# A minibinder against a MaoC family dehydratase domain

The starting design is a 66-residue minibinder that lays a short helix and a four-stranded sheet against a MaoC family dehydratase N-terminal domain-containing protein from Bradyrhizobium.

Target sequence: MEELRKIDKTFIGRKRSSTSIKVEASQLRMFLTSTGEDGPIFRDLEVARAAGFRGIPIPATYLFCLHLLSAKEPYDFYRGIGIEVGRLLHGEQSFVYHGPVCVGDVLSFEAKISDVVDKKEGAMTLVTQHVYVENQEKQHVADMIVNTVVLNSIVEGAIA

Starting binder: MIFLLLLFLPPGYAIKRKKLNDNTYLHTVYQYDDDDPDKKKKVLAILVEQDDDGRTVTMRFLYILN

Computed backbone of the complex, before any changes:
Amino acid sequence: MEELRKIDKTFIGRKRSSTSIKVEASQLRMFLTSTGEDGPIFRDLEVARAAGFRGIPIPATYLFCLHLLSAKEPYDFYRGIGIEVGRLLHGEQSFVYHGPVCVGDVLSFEAKISDVVDKKEGAMTLVTQHVYVENQEKQHVADMIVNTVVLNSIVEGAIA
Amino acid sequence: MIFLLLLFLPPGYAIKRKKLNDNTYLHTVYQYDDDDPDKKKKVLAILVEQDDDGRTVTMRFLYILN
Repeated sequence: MEELRKIDKTFIGRKRSSTSIKVEASQLRMFLTSTGEDGPIFRDLEVARAAGFRGIPIPATYLFCLHLLSAKEPYDFYRGIGIEVGRLLHGEQSFVYHGPVCVGDVLSFEAKISDVVDKKEGAMTLVTQHVYVENQEKQHVADMIVNTVVLNSIVEGAIA
Repeated sequence: MIFLLLLFLPPGYAIKRKKLNDNTYLHTVYQYDDDDPDKKKKVLAILVEQDDDGRTVTMRFLYILN
């Protein structure tokens, strides 16, 4: 039986370095165009203000992109815990908003590994992160639960 | 790398958005054939759901085997 390369469960509790990013309108528009989101609330300040927002709000799933873009090298964290990027799949992300996020906001992301669970008899591992999100006024605006799927490889050089 | 498709669609890719119900959207990522612009295949779906309390949004990547 060949041994599978698995993620070390002692990484549970490991924190990532805090990262930050400004919400830029031009970058948001690329997301809107790519995903086919044509709602005027995300493009027109007067429509957004009429709906009660202080500025142009982000669509909820854009936080996924913002978190990854906030790091200079989005996947370096995963490499540091032994994940080959070619074996990493995004699984599921959930977002709980406690307040609006608008264009011009500066978000900070503080993430930690909250769980590591082997699946499919060790053929894959689910890595879960909890991400705490603050804005420029130190207000807690969102929480993210990020599930990443790792397809485990056979340990190279292992002889059965 | 896959999140970059949400920001920068490369030539030969498209994303279509479809509302499935009041709380659910489906994004389908298509790749067009290099030799035939009328042919395309689905390579990824992204299911977005808002829960009943309206505060939680879930985004799930569904990888498509071809």

The binder's greasy N-terminal helix rests on the target's helices, around M30, F31, F64, C65, L68 and L69. Its fourth strand pairs with a target strand, making backbone hydrogen bonds to G91, Q93 and F95. At one edge, binder R17 forms a salt bridge with target E37. All structures and binding outcomes here are computed predictions, with nothing measured.

Each variant makes one substitution in the binder and is compared with the current lead, the best design up to that point.

## The N-terminal helix

F3→L trims a helix residue whose ring lies against target F64, L68, L69 and Y75. The variant is predicted to keep its affinity. Leucine still reaches target L68 and L69, and picks up C65 while giving up F64 and Y75. An aliphatic side chain apparently serves this patch about as well as a ring, and the starting design remains the current lead.

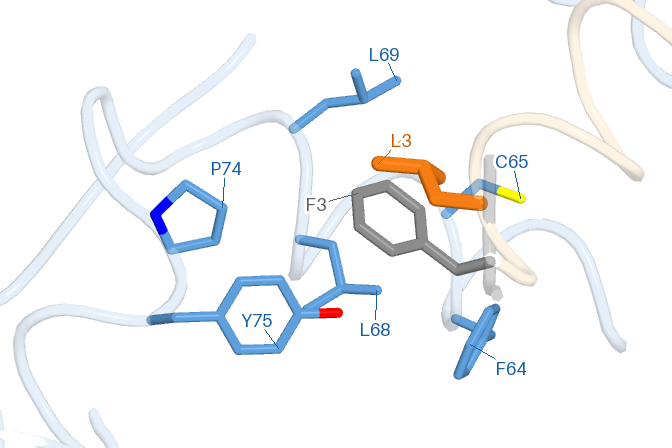
The F3→L substitution, with the old side chain in gray, the new one in orange and target F64, C65, L68, L69, P74 and Y75 in blue. Throughout, dashed lines are the polar contacts of just the one model drawn; a bond that most other predictions lack is treated as absent in the text.

Further along the helix, F8→N puts a small amide where a ring rests on target M30. With it in place, the binder is expected to underperform the current lead. Asparagine only grazes target M30 and S34. Methionine packs well against aromatic rings, so the loss probably comes from uncovering it, and the binder keeps F8.

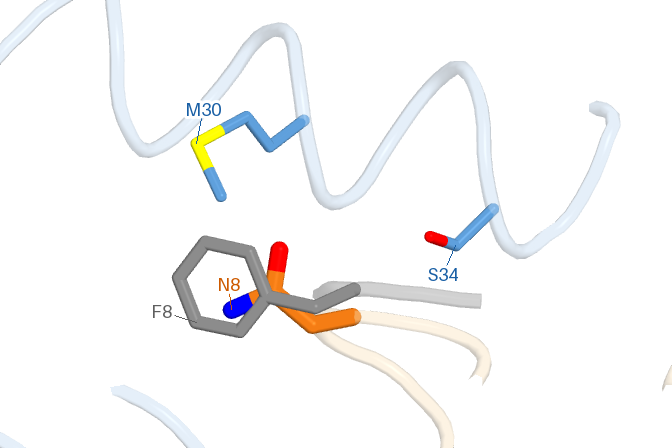
The F8→N substitution beside target M30 and S34.

## The first two strands

H27→L changes a residue on the binder's second strand that leans on target T35. In this variant, modelled recognition of the target improves over the current lead. Leucine leans on the same threonine, so the contacts alone do not explain the gain. It may suit the threonine's methyl group better, and it avoids the cost of stripping water from a polar ring. H27→L is carried forward.

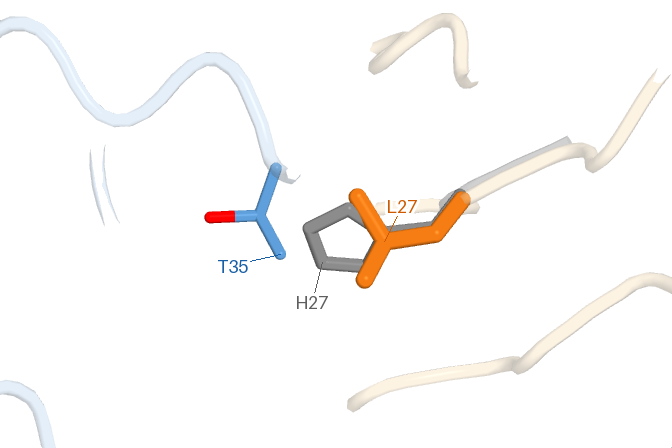
The H27→L substitution beside target T35.

L27→S then replaces that leucine, in contact with target T35, with a short polar residue. The variant is predicted to lose affinity. Serine hardly reaches the threonine. Taken with the histidine result, this suggests that the position benefits from both reach and nonpolar character, and the binder retains L27.

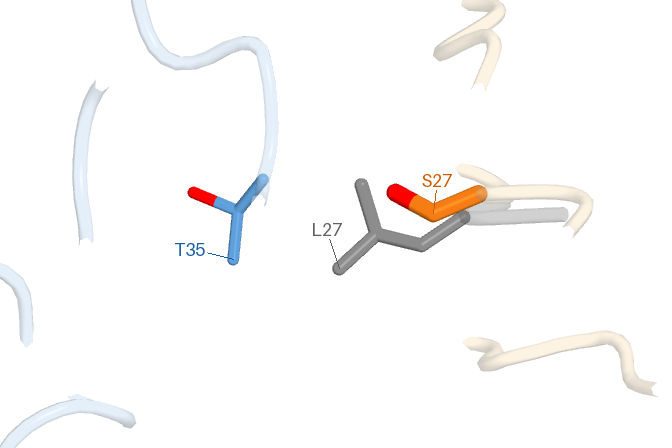
The L27→S substitution beside target T35.

On the first strand, R17→W replaces the arginine that lies along target G36 and E37 and pairs with the glutamate's charge. With tryptophan in place, the binder is computed to underperform the current lead by a wide margin. The indole only brushes target T35 and E37, and the salt bridge is gone. The binder's helix also loses some packing, F3 against target F64 and L6 against target T35. A rigid neutral ring is probably a poor partner for this acidic loop, and the arginine stays.

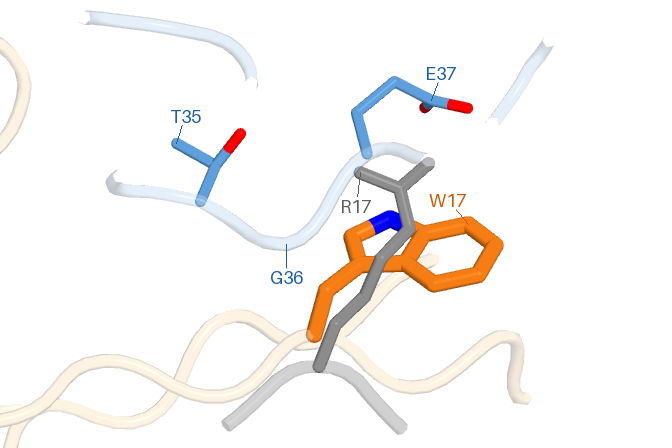
The R17→W substitution near target T35, G36 and E37.

Y25→H alters a second-strand residue that makes only glancing contact with target T61. Predicted recognition is about equal to that of the current lead. Histidine finds no lasting contact, and the tyrosine presumably had little to lose. The backbone hydrogen bond between binder F61 and target G91 also drops out, at no evident cost. The substitution is not kept.

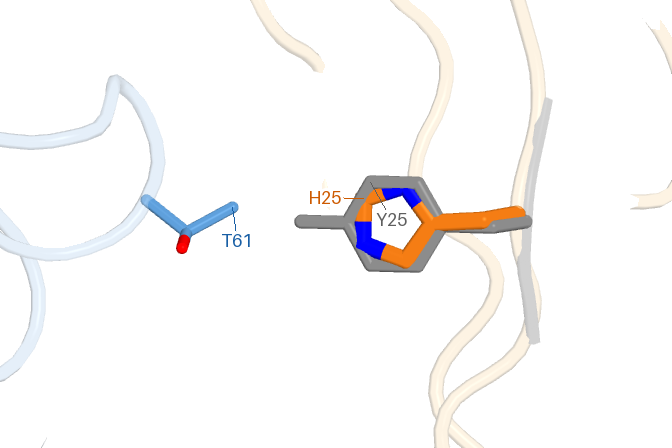
The Y25→H substitution near target T61.

## Along the target's paired strand

I2→V shortens a residue at the start of the binder's helix that sits against target H90. The variant is expected to hold its affinity. Valine sits against the same histidine and nothing else shifts, so the extra carbon of isoleucine seems dispensable. The current lead is unchanged.

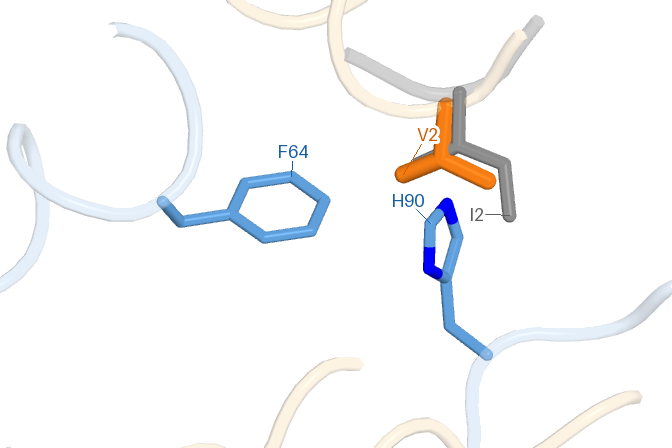
The I2→V substitution with target F64 and H90.

R55→A removes a long charged side chain from the loop before the fourth strand, where the binder's backbone hydrogen-bonds to that of target Y97. With alanine in place, the binder is predicted to match the current lead. The bond persists, which suggests that this position works through its main chain. With nothing gained, arginine is retained.

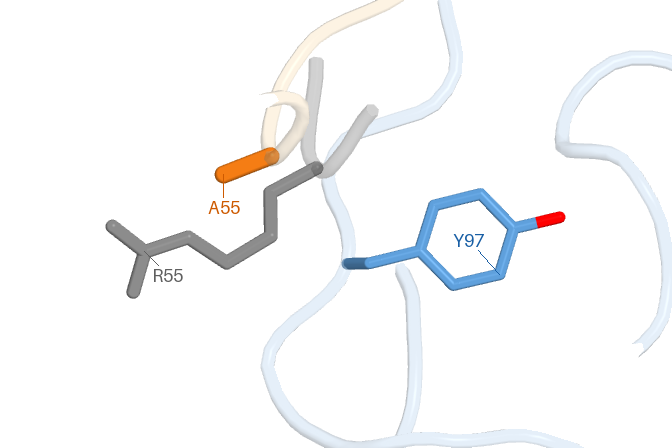
The R55→A substitution beside target Y97.

In the middle of the fourth strand, M59→I changes a side chain nestled among target T61, F64 and F95, on a backbone paired with target Q93. Modelled recognition is on a par with the current lead. Isoleucine keeps the pairing and the contact with target F64, and meets Q93 in place of T61 and F95. A branched hydrophobe of similar size appears to be an adequate filler, though methionine remains in the current lead.

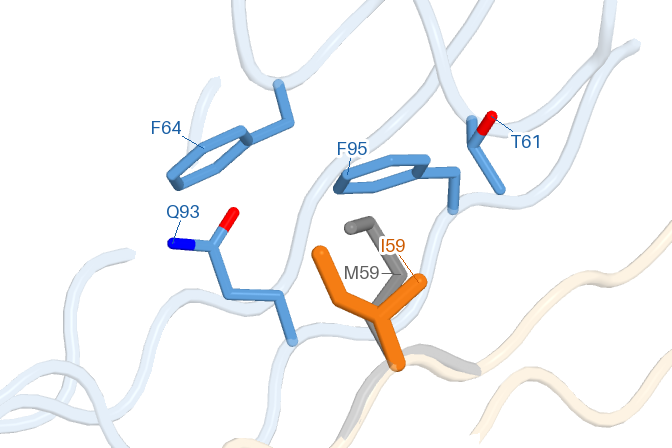
The M59→I substitution among target T61, F64, Q93 and F95.

Next door, T58→I replaces a threonine that touches target E92 and hydrogen-bonds to target S94. The variant keeps its computed affinity. Isoleucine still touches the glutamate but cannot make the hydrogen bond. That bond may be worth little because water can satisfy the same groups, and the substitution is set aside.

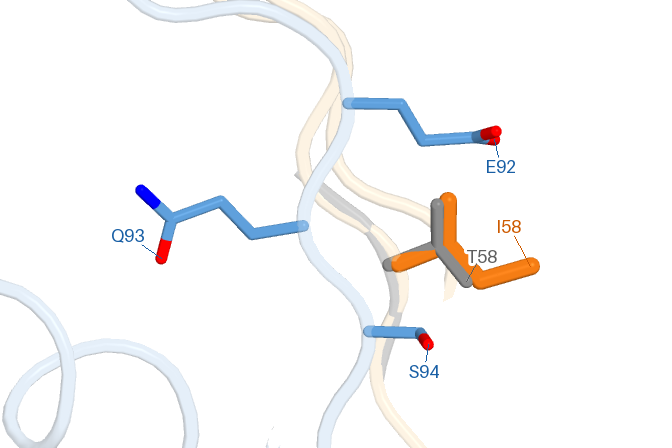
The T58→I substitution beside target E92, Q93 and S94.

## The sheet facing the target's helix

Y25→T returns to the second-strand tyrosine that skims target T61, this time removing the ring altogether. With threonine in place, the binder is expected to perform about as well as the current lead. Like histidine, it has no stable contact, so the position looks peripheral. Binder L27 also slips off target T35 without an apparent penalty, a caution against crediting leucine's advantage to that contact alone. The tyrosine stays.

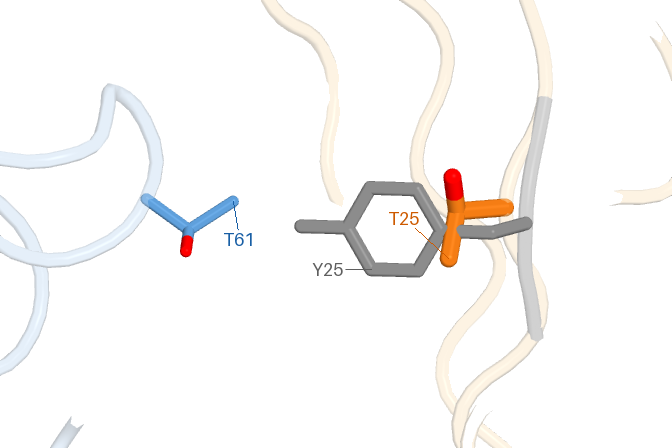
The Y25→T substitution near target T61.

F61→R puts a charge on the fourth strand, where the binder's ring lies against target F64 and H90 and its backbone pairs with target G91. Predicted recognition is far poorer than in the current lead. Arginine preserves the backbone bond but none of the ring's packing, and contacts loosen elsewhere, including binder F3 on target L68 and binder L6 on target T35. The likely trouble is a strongly solvated group in a site suited to an aromatic ring, so phenylalanine is kept.

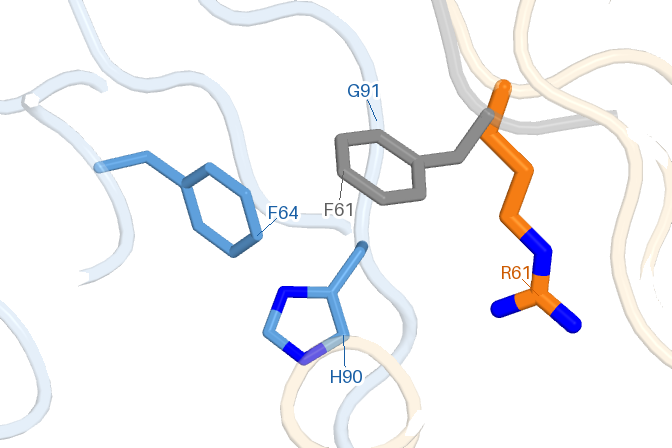
The F61→R substitution with target F64, H90 and G91.

Q50→K also introduces a positive charge, here on the third strand, where glutamine scarcely meets target A60. The variant is predicted to retain its affinity. Lysine makes no persistent contact and can presumably keep its charge in water. The current lead stands.

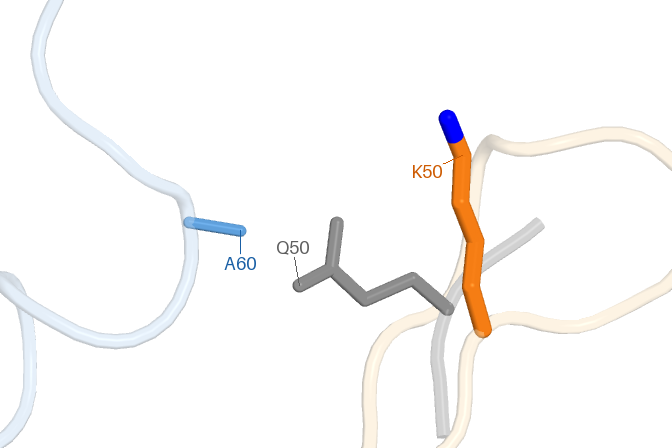
The Q50→K substitution near target A60.

## The helix flank and the strand pairing

L5→I swaps in an isomer at a helix position that only just reaches target S34. With isoleucine in place, the binder is predicted to outperform the current lead. The new side chain is no more engaged than the old one, but packing appears elsewhere: binder I2 on target F64, binder F3 on target C65 and binder F61 on target G91. The effect is probably indirect, perhaps a small change in how the helix seats. L5→I joins H27→L in the current lead.

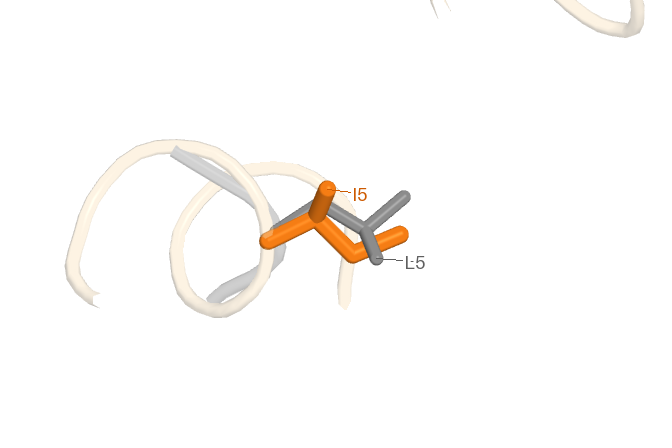
The L5→I substitution, with no target residue near enough to be drawn.

R55→N revisits the loop residue whose backbone bonds to target Y97. In this variant, computed recognition is poorer than in the current lead. Asparagine sits loosely by target F95, V96 and Y97 without that bond, and binder T58 loses its hydrogen bond to target S94. Since alanine is tolerated, the missing charge is an unlikely cause. Asparagine may instead favor a loop conformation that frays this end of the pairing, and it is not adopted.

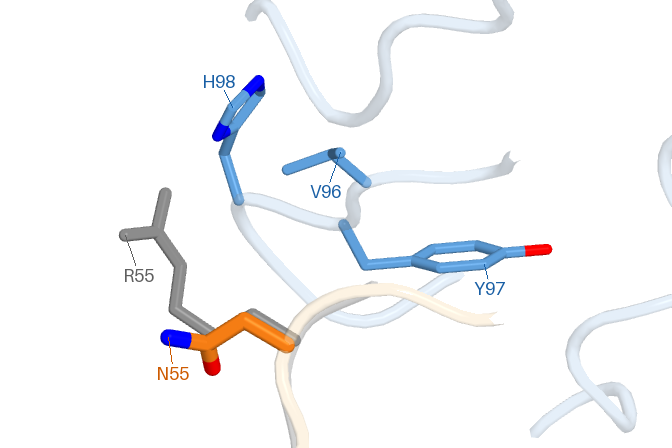
The R55→N substitution near target V96, Y97 and H98.

F8→Y adds a hydroxyl to the helix ring that covers target M30. The variant is modelled as keeping its affinity. Tyrosine covers the methionine too, which fits the idea that asparagine suffers here for lack of a broad packing surface. Phenylalanine stays in the current lead.

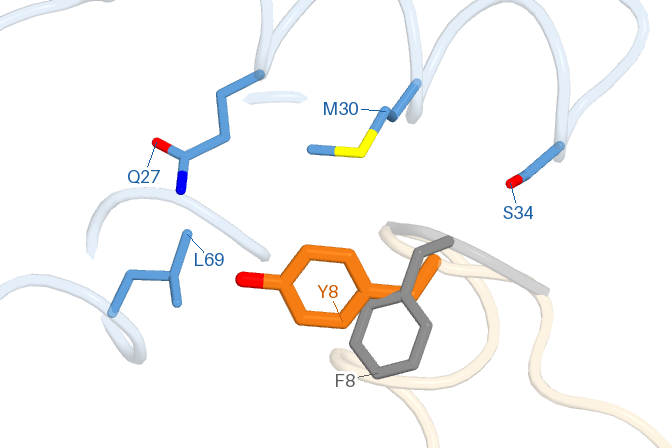
The F8→Y substitution with target Q27, M30, S34 and L69.

M59→T puts a small polar residue in place of the fourth-strand methionine that contacts target T61, F64 and F95. With threonine there, the binder is predicted to fall far below the current lead. It still touches target T61, keeps the backbone pairing with Q93 and even adds hydrogen bonding to that residue, but it reaches neither phenylalanine. Binder I2 also comes off target F64, and binder F3 off target L68 and L69. Isoleucine is likewise branched and is tolerated, so the probable cause is lost hydrophobic bulk. The methionine is kept.

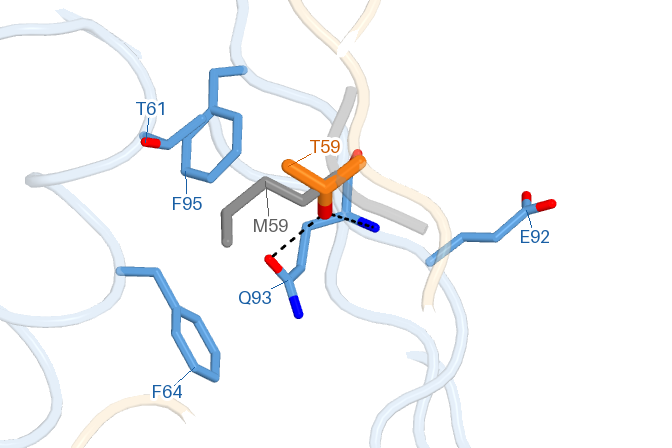
The M59→T substitution among target T61, F64, E92, Q93 and F95.

## The interface as a whole

The best design carries H27→L and L5→I, and it is predicted to bind far better than the starting design, with a confidently modelled interface.

Final binder: MIFLILLFLPPGYAIKRKKLNDNTYLLTVYQYDDDDPDKKKKVLAILVEQDDDGRTVTMRFLYILN

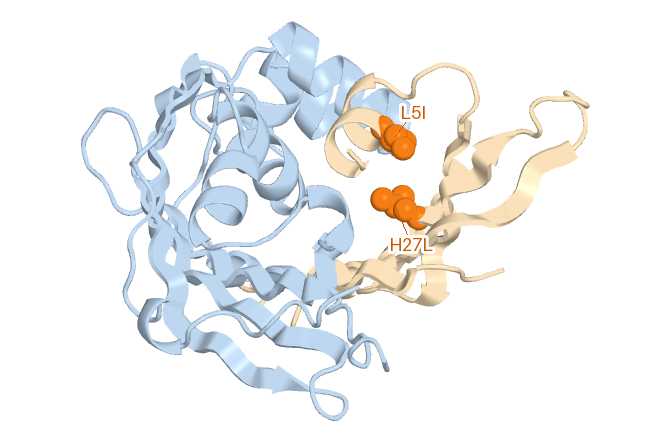
The final complex, with the target in pale blue, the binder in pale orange and the side chains from L5→I and H27→L as orange spheres.

The predictions favor a binder that pairs with the target's strand from G91 to Y97 and covers the neighboring helical surface, especially F64, with nonpolar side chains. On the binder, that means an aromatic ring at 61, a hydrophobe the size of methionine or isoleucine at 59, and phenylalanine or leucine at 3. Around this core, they favor a ring at 8 over target M30, leucine at 27 by target T35 and arginine at 17 opposite target E37. Isoleucine at binder position 5 seems to help indirectly, while 55 appears to need a residue that leaves its backbone bonded to target Y97, as arginine and alanine do.

Binder positions 2, 25, 50 and 58 tolerate the substitutions tried. The predictions disfavor small polar residues at 8, 27 and 59, asparagine at 55, a positive charge at 61 and a bulky neutral ring in place of the salt bridge at 17. In the core of this modelled interface, extra hydrogen bonds do not repay lost hydrophobic packing.